Mutating a minibinder against a Streptomyces DUF6884 protein

The target is a DUF6884 domain-containing protein from Streptomyces.

Target sequence: MTATRLVVIPCAARKLDHPAPAGELYVGSYHRACRAAADRLIVDGGTLLILSDLHGFVRTTQVLQPYDTRPGDPDGVTVDRLREQAGELGVDQAEDVIVLAGRFYVGHCREVWPHALTPLIGVGMGIGRQLQRLAAIRDGRDPRHYV

Starting binder sequence: DELEEFLRDFDRKMGSLTFYNENEDLLEEVVRRARRMRSRRERRRFLRRMRRRFARKYREFLRRVARRR

Predicted complex (target, then binder):
Amino acid sequence: MTATRLVVIPCAARKLDHPAPAGELYVGSYHRACRAAADRLIVDGGTLLILSDLHGFVRTTQVLQPYDTRPGDPDGVTVDRLREQAGELGVDQAEDVIVLAGRFYVGHCREVWPHALTPLIGVGMGIGRQLQRLAAIRDGRDPRHYV
Amino acid sequence: DELEEFLRDFDRKMGSLTFYNENEDLLEEVVRRARRMRSRRERRRFLRRMRRRFARKYREFLRRVARRR
């Protein structure tokens, strides 16, 4: 049996100006760093989801319209909706969950998977160290090293 | 140098991945402009102005995300 790995990465404010699959829509540099690390984590199998501020969990193949919803906006996805989506996607019972995101998105994901690994969270961890961790994971570092 | 201090201050005080992701374009433009400035006085003045601008955006960001916790 292949362990069902789930990796969740955040969306980005910078988007294409036309409809696109979610895996192509987000063009921010931090999103791309998260994506590169996530691709490495699932190279031997697993599921990648993007946490959209508006749409919640989306697959990379799901076509979305560009949107302007920001973290914390009133039209943003709720935790209750995220729990529903996890069930609909068949990942609510996932055991090997890795969230490559900052505190806002980690907070939402931990309501769904309290056991999720969150390698980018830590005291005194600024953007530079977060990017270094993403690069190391992209290059093969076990994310459990950071928890 | 003043740009390095600005970037270190940004990382220390506003080092949220989510905030950075929201403001990448502005930060990149600030860095680009600061590197092209020939006057140290002008560069220092510009960076002080940008520091204030980012501080205001960060306070608004924190208020916004606190509502969604």

All structures and binding outcomes here are inferred by computation, not measured.

Round 1. With E22D/R67Q in the binder, is binding tightened or loosened? Prediction: Much loosened, by the look of it. Binder E22, in helix 2, only grazes target A13, R70 and P71, and binder R67, in helix 3, grazes target G72. The variant cannot be placed confidently on the target, and such light contacts do not explain why. The starting design remains the running best.

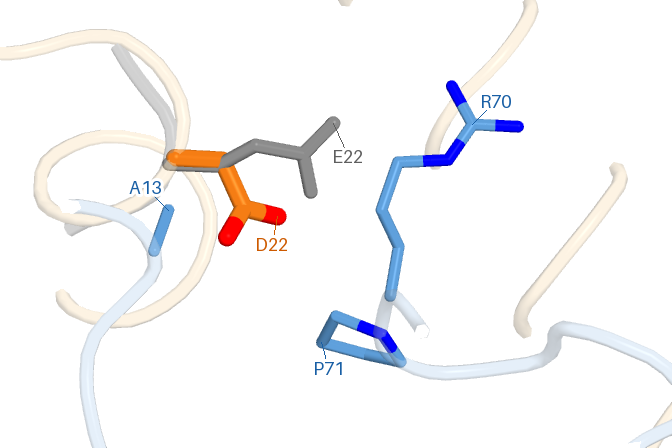
E22D, laid onto the earlier pose, beside target A13, R70 and P71, with the old side chain gray, the new one orange and target residues blue. The close-ups each come from a single predicted structure, whose polar contacts are dashed; the description keeps to bonds found in a majority of the models.

Round 2. In which direction does D11M/E28R shift affinity? Prediction: Downward; affinity likely drops. Binder D11, in helix 1, rests against target G126 and hydrogen-bonds to the backbone of target I127, while binder E28 just brushes target S29. Methionine is a poor hydrogen-bond partner and arginine reverses a charge, so either could be responsible. No reliable pose emerges, and the pair is dropped.

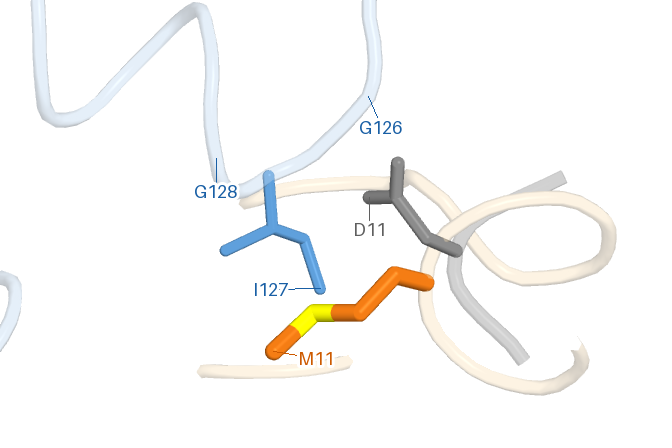
D11M with target G126, I127 and G128.

Round 3. Can I order E24D/R64L without worrying about losing binding? Prediction: No, binding likely drops sharply. Binder E24 hydrogen-bonds to target S29 and to the backbone of target S29 and Y30. Binder R64 lies against target R70 and G72 and bonds to the target's P71 backbone. Aspartate may fall short, and leucine's side chain cannot hydrogen-bond, though the variant's placement is too uncertain to confirm either loss. Neither mutation is kept.

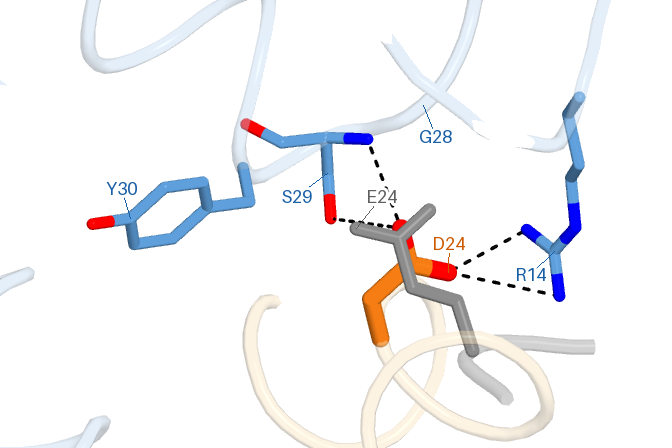
E24D with target R14, G28, S29 and Y30.

Round 4. What happens to binding if I introduce G15Y/R64Q? Prediction: Binding decreases greatly. Binder G15 sits in a loop at the edge of target M125, I127 and Q130, where a tyrosine ring might crowd the interface or strain the turn. Glutamine at binder position 64 may not reach the target's P71 backbone. With no trustworthy pose, these remain guesses, and the running best stands.

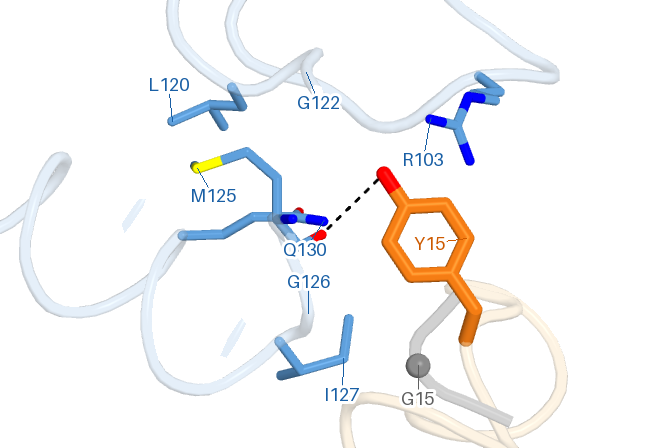
G15Y with target residues including M125, G126, I127 and Q130.

Round 5. Would D11Q/E60G be a step backward for this binder? Prediction: No, more like standing still. Binder Q11 loses the hydrogen bond to the target's I127 backbone and only skims that stretch, while binder G60 gives up a faint contact with target R70. Neither contact appears essential in this setting, but with no gain the pair is left behind.

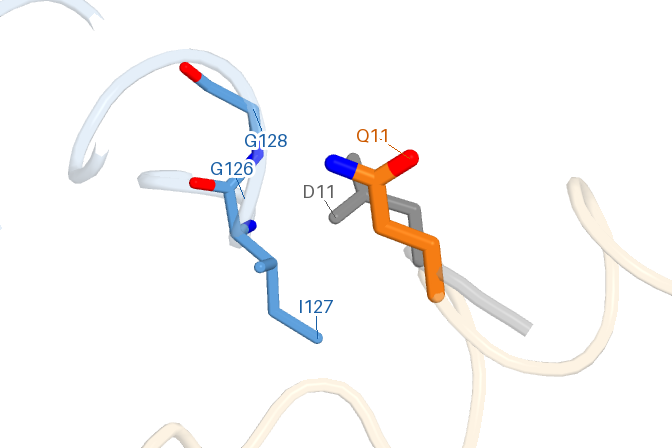
D11Q with target G126, I127 and G128.

Round 6. Is the E24T/E60M variant the better binder here? Prediction: No, it is predicted to be far worse, and its position on the target is unresolved. Threonine is short and uncharged, so it probably cannot reproduce the bonds from binder E24 to target S29 and Y30. Binder position 60 appears to tolerate glycine, which casts suspicion on E24T without isolating it. Both mutations are discarded.

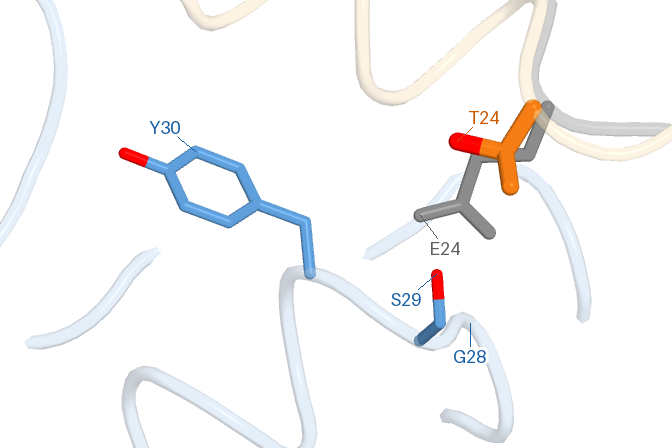
E24T, laid onto the earlier pose, with target G28, S29 and Y30.

Round 7. With E24Q/R64K, is binding tightened or loosened? Prediction: Greatly loosened, it seems. Both swaps look mild, yet no dependable pose results. Glutamine keeps the length of binder E24 but lacks the charge that would suit the backbone NH groups of target S29 and Y30. Lysine keeps the charge of binder R64 but lacks its broad hydrogen-bonding tip. Either difference could matter, and the running best is unchanged.

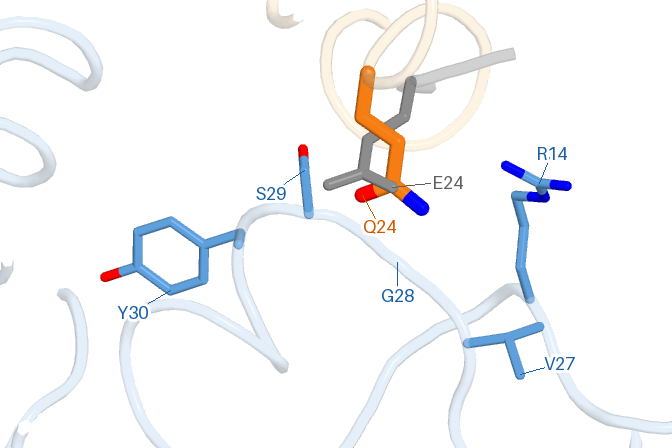
E24Q with target R14, V27, G28, S29 and Y30.

Round 8. Which way does D25N/R68K move affinity? Prediction: Neither way; affinity is likely about the same. The salt bridge from binder D25 to target R14 becomes a hydrogen bond with packing. Near the binder's end, K68 leaves target G72 and D73 for target F104, and binder E22 settles against target R70. The exchanges may roughly cancel, and they are not carried forward.

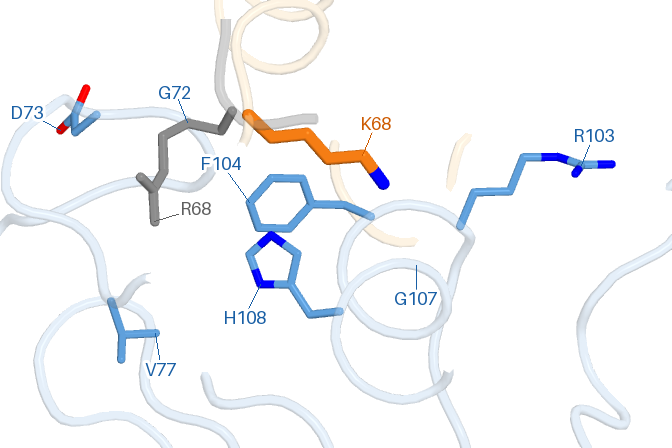
R68K with target residues including G72, D73 and F104.

Round 9. Can I order E22K/E60V and expect to keep binding? Prediction: No, binding likely falls steeply. Both binder glutamates lie near target R70, so removing them and adding a lysine could create repulsion. Charge alone would not explain round 1, however, where E22D preserves it. The variant has no well-defined pose to clarify the cause and is set aside.

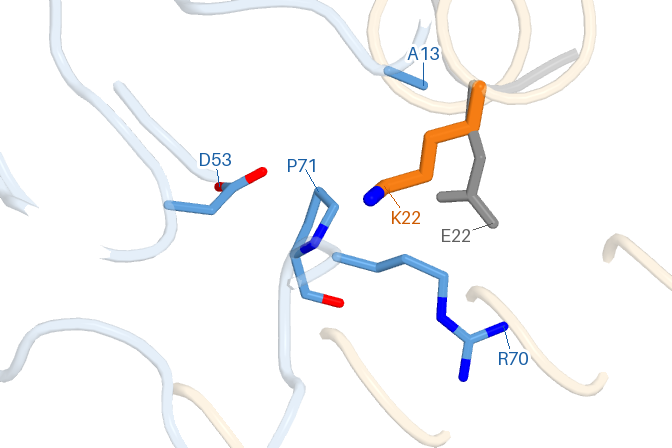
E22K, laid onto the earlier pose, with target A13, D53, R70 and P71.

Round 10. If I introduce D25E/R68H, what happens to binding? Prediction: Binding increases. Binder H68 keeps the contact with target G72 and trades target D73 for F104, whose aromatic ring may suit histidine's. Binder E25 loses the salt bridge and hardly meets target R14, suggesting that this bridge is dispensable. Neither mutation is isolated, and both enter the running best.

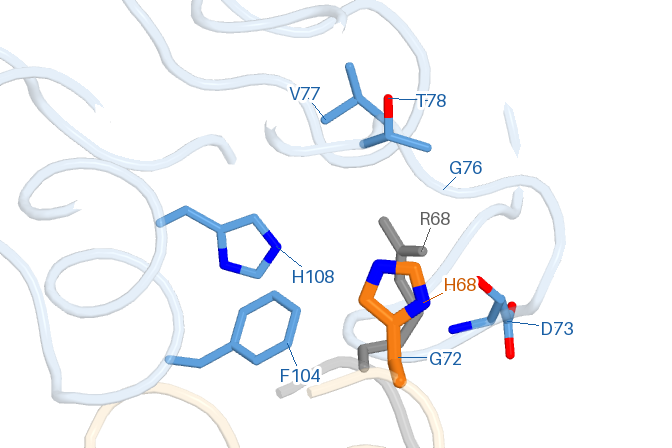
R68H with target residues including G72, D73 and F104.

Round 11. Would L17V/R64W set this binder back? Prediction: Yes, modelled binding worsens. Binder L17 nestles among target Y30, G102, L120 and Q130, whereas the smaller valine meets only target Y30 and I127. Binder W64 still lies on target R70 and P71 but loses arginine's backbone hydrogen bond and its salt bridge to target D73. Binder T18 and N21 also lose contacts, and gains at binder Y20, E22 and E24 apparently do not compensate. The pair is dropped.

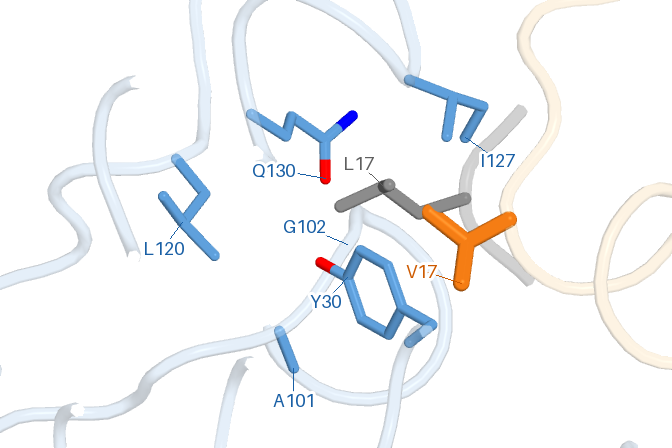
L17V with target Y30, A101, G102, L120, I127 and Q130.

Round 12. Is G15Q/Y20Q expected to bind better than the running best? Prediction: No, far worse. Binder Y20 lies against target Y30 and I127, a largely hydrophobic surface that glutamine probably covers poorly. As in round 4, replacing binder G15 may also disturb the loop. No convincing pose is found to separate these effects, and neither mutation stays.

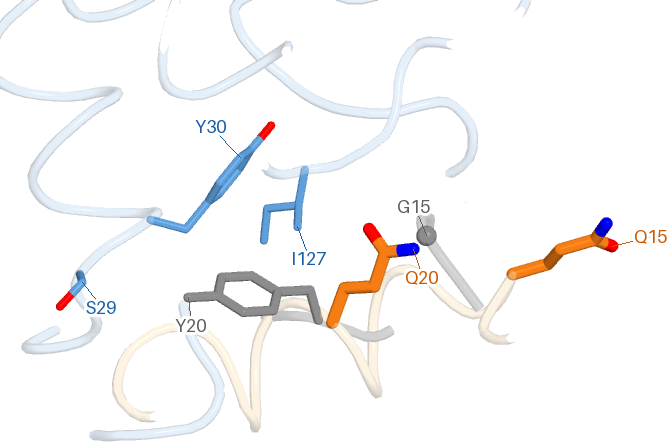
Y20Q and G15Q with target S29, Y30 and I127.

Round 13. Does L17P/R64L tighten or loosen binding? Prediction: It appears to loosen it severely. Proline removes the binder leucine seated by target Y30 and L120 and may distort helix 2. Leucine at binder position 64 cannot make arginine's polar bonds to target P71 and D73. The variant's placement is uncertain, so both explanations are inferences, and the running best holds.

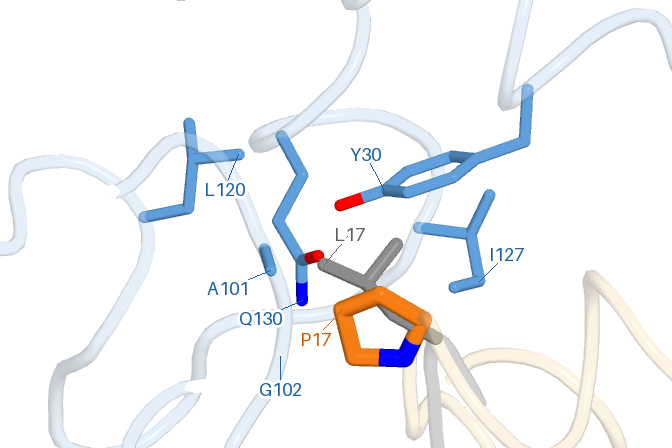
L17P with target Y30, A101, G102, L120, I127 and Q130.

Round 14. In which direction does N21H/E25D shift affinity? Prediction: Downward, and likely by a lot. Binder H21 keeps asparagine's bond to the target's C11 backbone and its contacts with target A12 and Y30, adding a bond to the target's A13 backbone. Binder D25 regains its salt bridge to target R14, and binder D11 gains a bond, while binder L17 loses target L120. These contacts do not readily explain so large a drop. The pair is rejected.

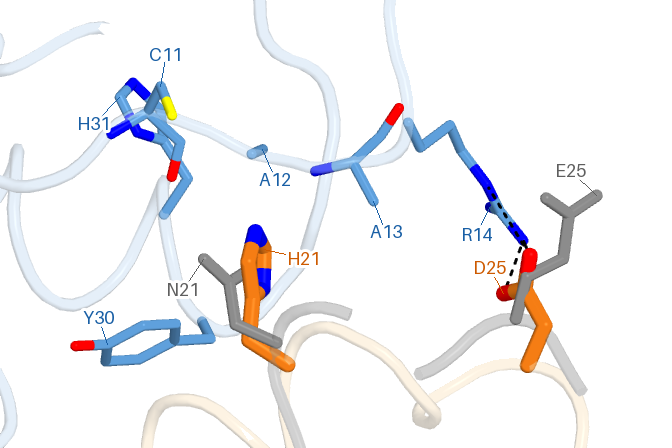
N21H and E25D with target C11, A12, A13, R14, Y30 and H31.

Round 15. Can I order L17S/E24H without risking binding? Prediction: No, binding likely drops a long way. Binder S17 hydrogen-bonds to target Y30, Q130 and the G102 backbone, but those bonds may not replace leucine's hydrophobic bulk. Binder H24 retains only target G28, losing the bonds to target S29 and Y30, and binder E28 loses a salt bridge with target R14. Neither mutation is kept.

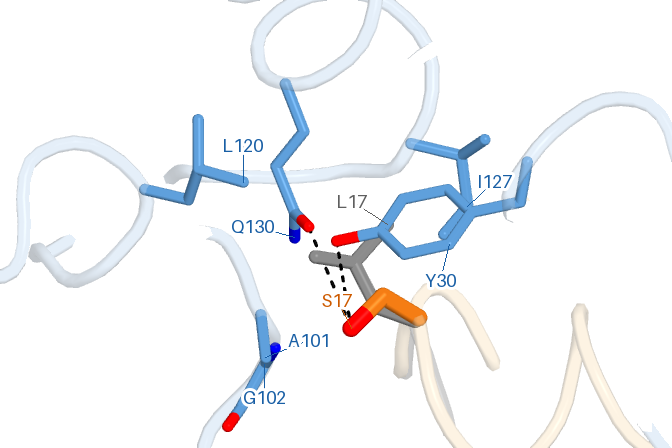
L17S with target Y30, A101, G102, L120, I127 and Q130.

Round 16. What happens to binding with S16D/R63E? Prediction: Binding increases. Binder loop position 16 only brushes target I127 before and after, and binder position 63 makes no lasting contact, so direct contacts do not explain the gain. Added negative charge might help by tempering this arginine-rich binder's positive charge. Both mutations join the running best.

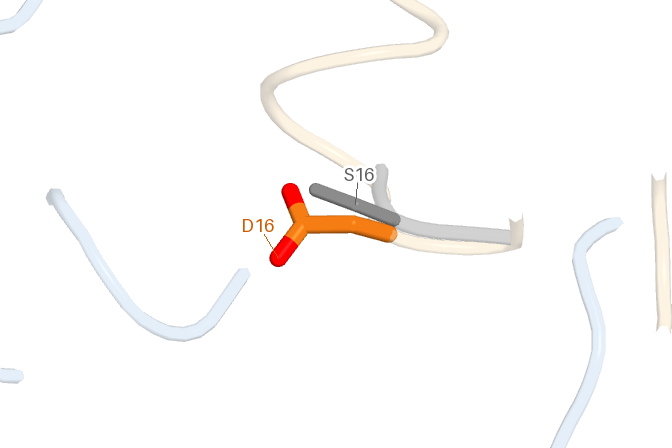
S16D, with no target residue near enough to draw.

Round 17. Would D11S/V65L be a step backward? Prediction: Yes, binding is expected to worsen. Binder S11 keeps the bond to the target's I127 backbone but no longer rests on target G126, while binder L65 meets target P71 and F104 just as valine does. Binder F10 and R64 even gain contacts, so the cause is unclear. Round 5 tolerates a change at D11, hinting that the larger leucine may fit less well, though serine could also be responsible. The pair is dropped.

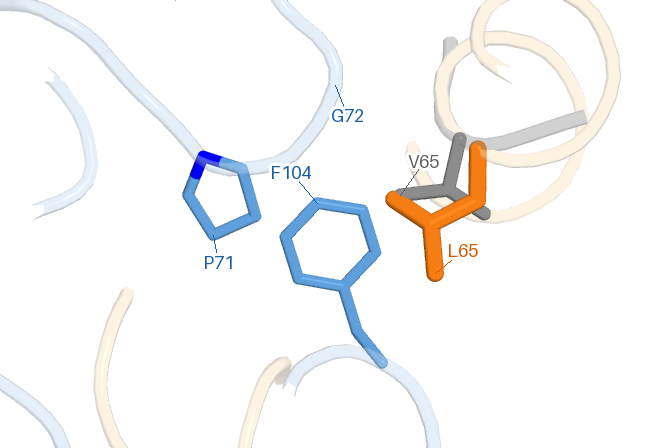
V65L with target P71, G72 and F104.

Round 18. Is the F10L/R53E variant the better binder here? Prediction: Yes, it is predicted to be better. Neither binder position touches the target consistently, before or after, so the effect is probably indirect. Binder G15 gains a backbone-to-backbone hydrogen bond with target I127, the backbone of binder L17 bonds to target Q130, and binder E24 settles against target Y30. Binder L17 loses target G102, and binder T18 loses target F104. Both mutations are carried forward.

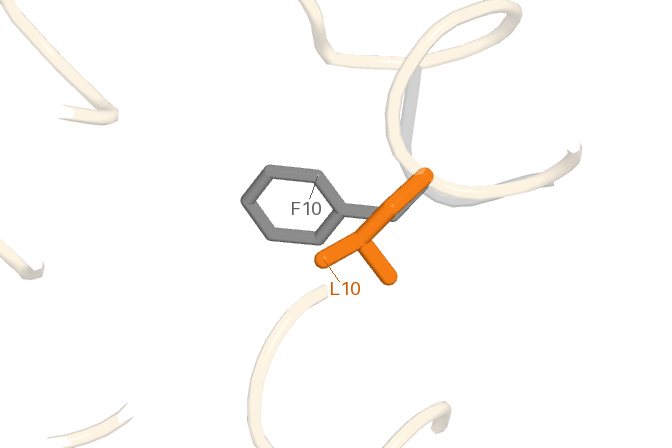
F10L, with no target residue near enough to draw.

The best design overall is the round 18 variant, carrying F10L/S16D/D25E/R53E/R63E/R68H. It is predicted to bind far better than the starting design, with a confidently modelled interface.

Final binder sequence: DELEEFLRDLDRKMGDLTFYNENEELLEEVVRRARRMRSRRERRRFLRRMRREFARKYREFLERVARHR

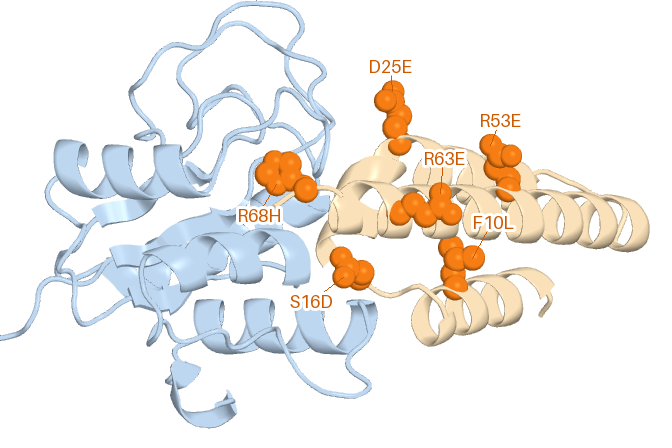
The whole final complex, with the target pale blue, the binder pale orange and side chains that differ from the start as orange spheres.

What does this target want from a binder? In helix 2, the predictions favor hydrophobic bulk at binder L17 and Y20 against target Y30 and I127, with binder T18 on target P71 and Y105. They also favor a small amide at binder N21 for the target's C11 backbone and a long acidic side chain at binder E24 for target S29. On one flank, binder D11 and G15 bond to the target backbone around I127. On the other, binder R64 bonds to the target's P71 backbone, while binder V65 and H68 cover target F104. Target R14 pairs with binder E28 and seems to need no salt bridge from position 25. Extra acidic residues away from the main contacts accompany two of the predicted gains.

The predictions disfavor shortening or neutralizing binder E24, putting a smaller or polar residue or proline at L17, enlarging N21 or V65, and replacing G15, Y20, E22 or R64. Every round changes two residues, so each of these preferences is inferred from pairs.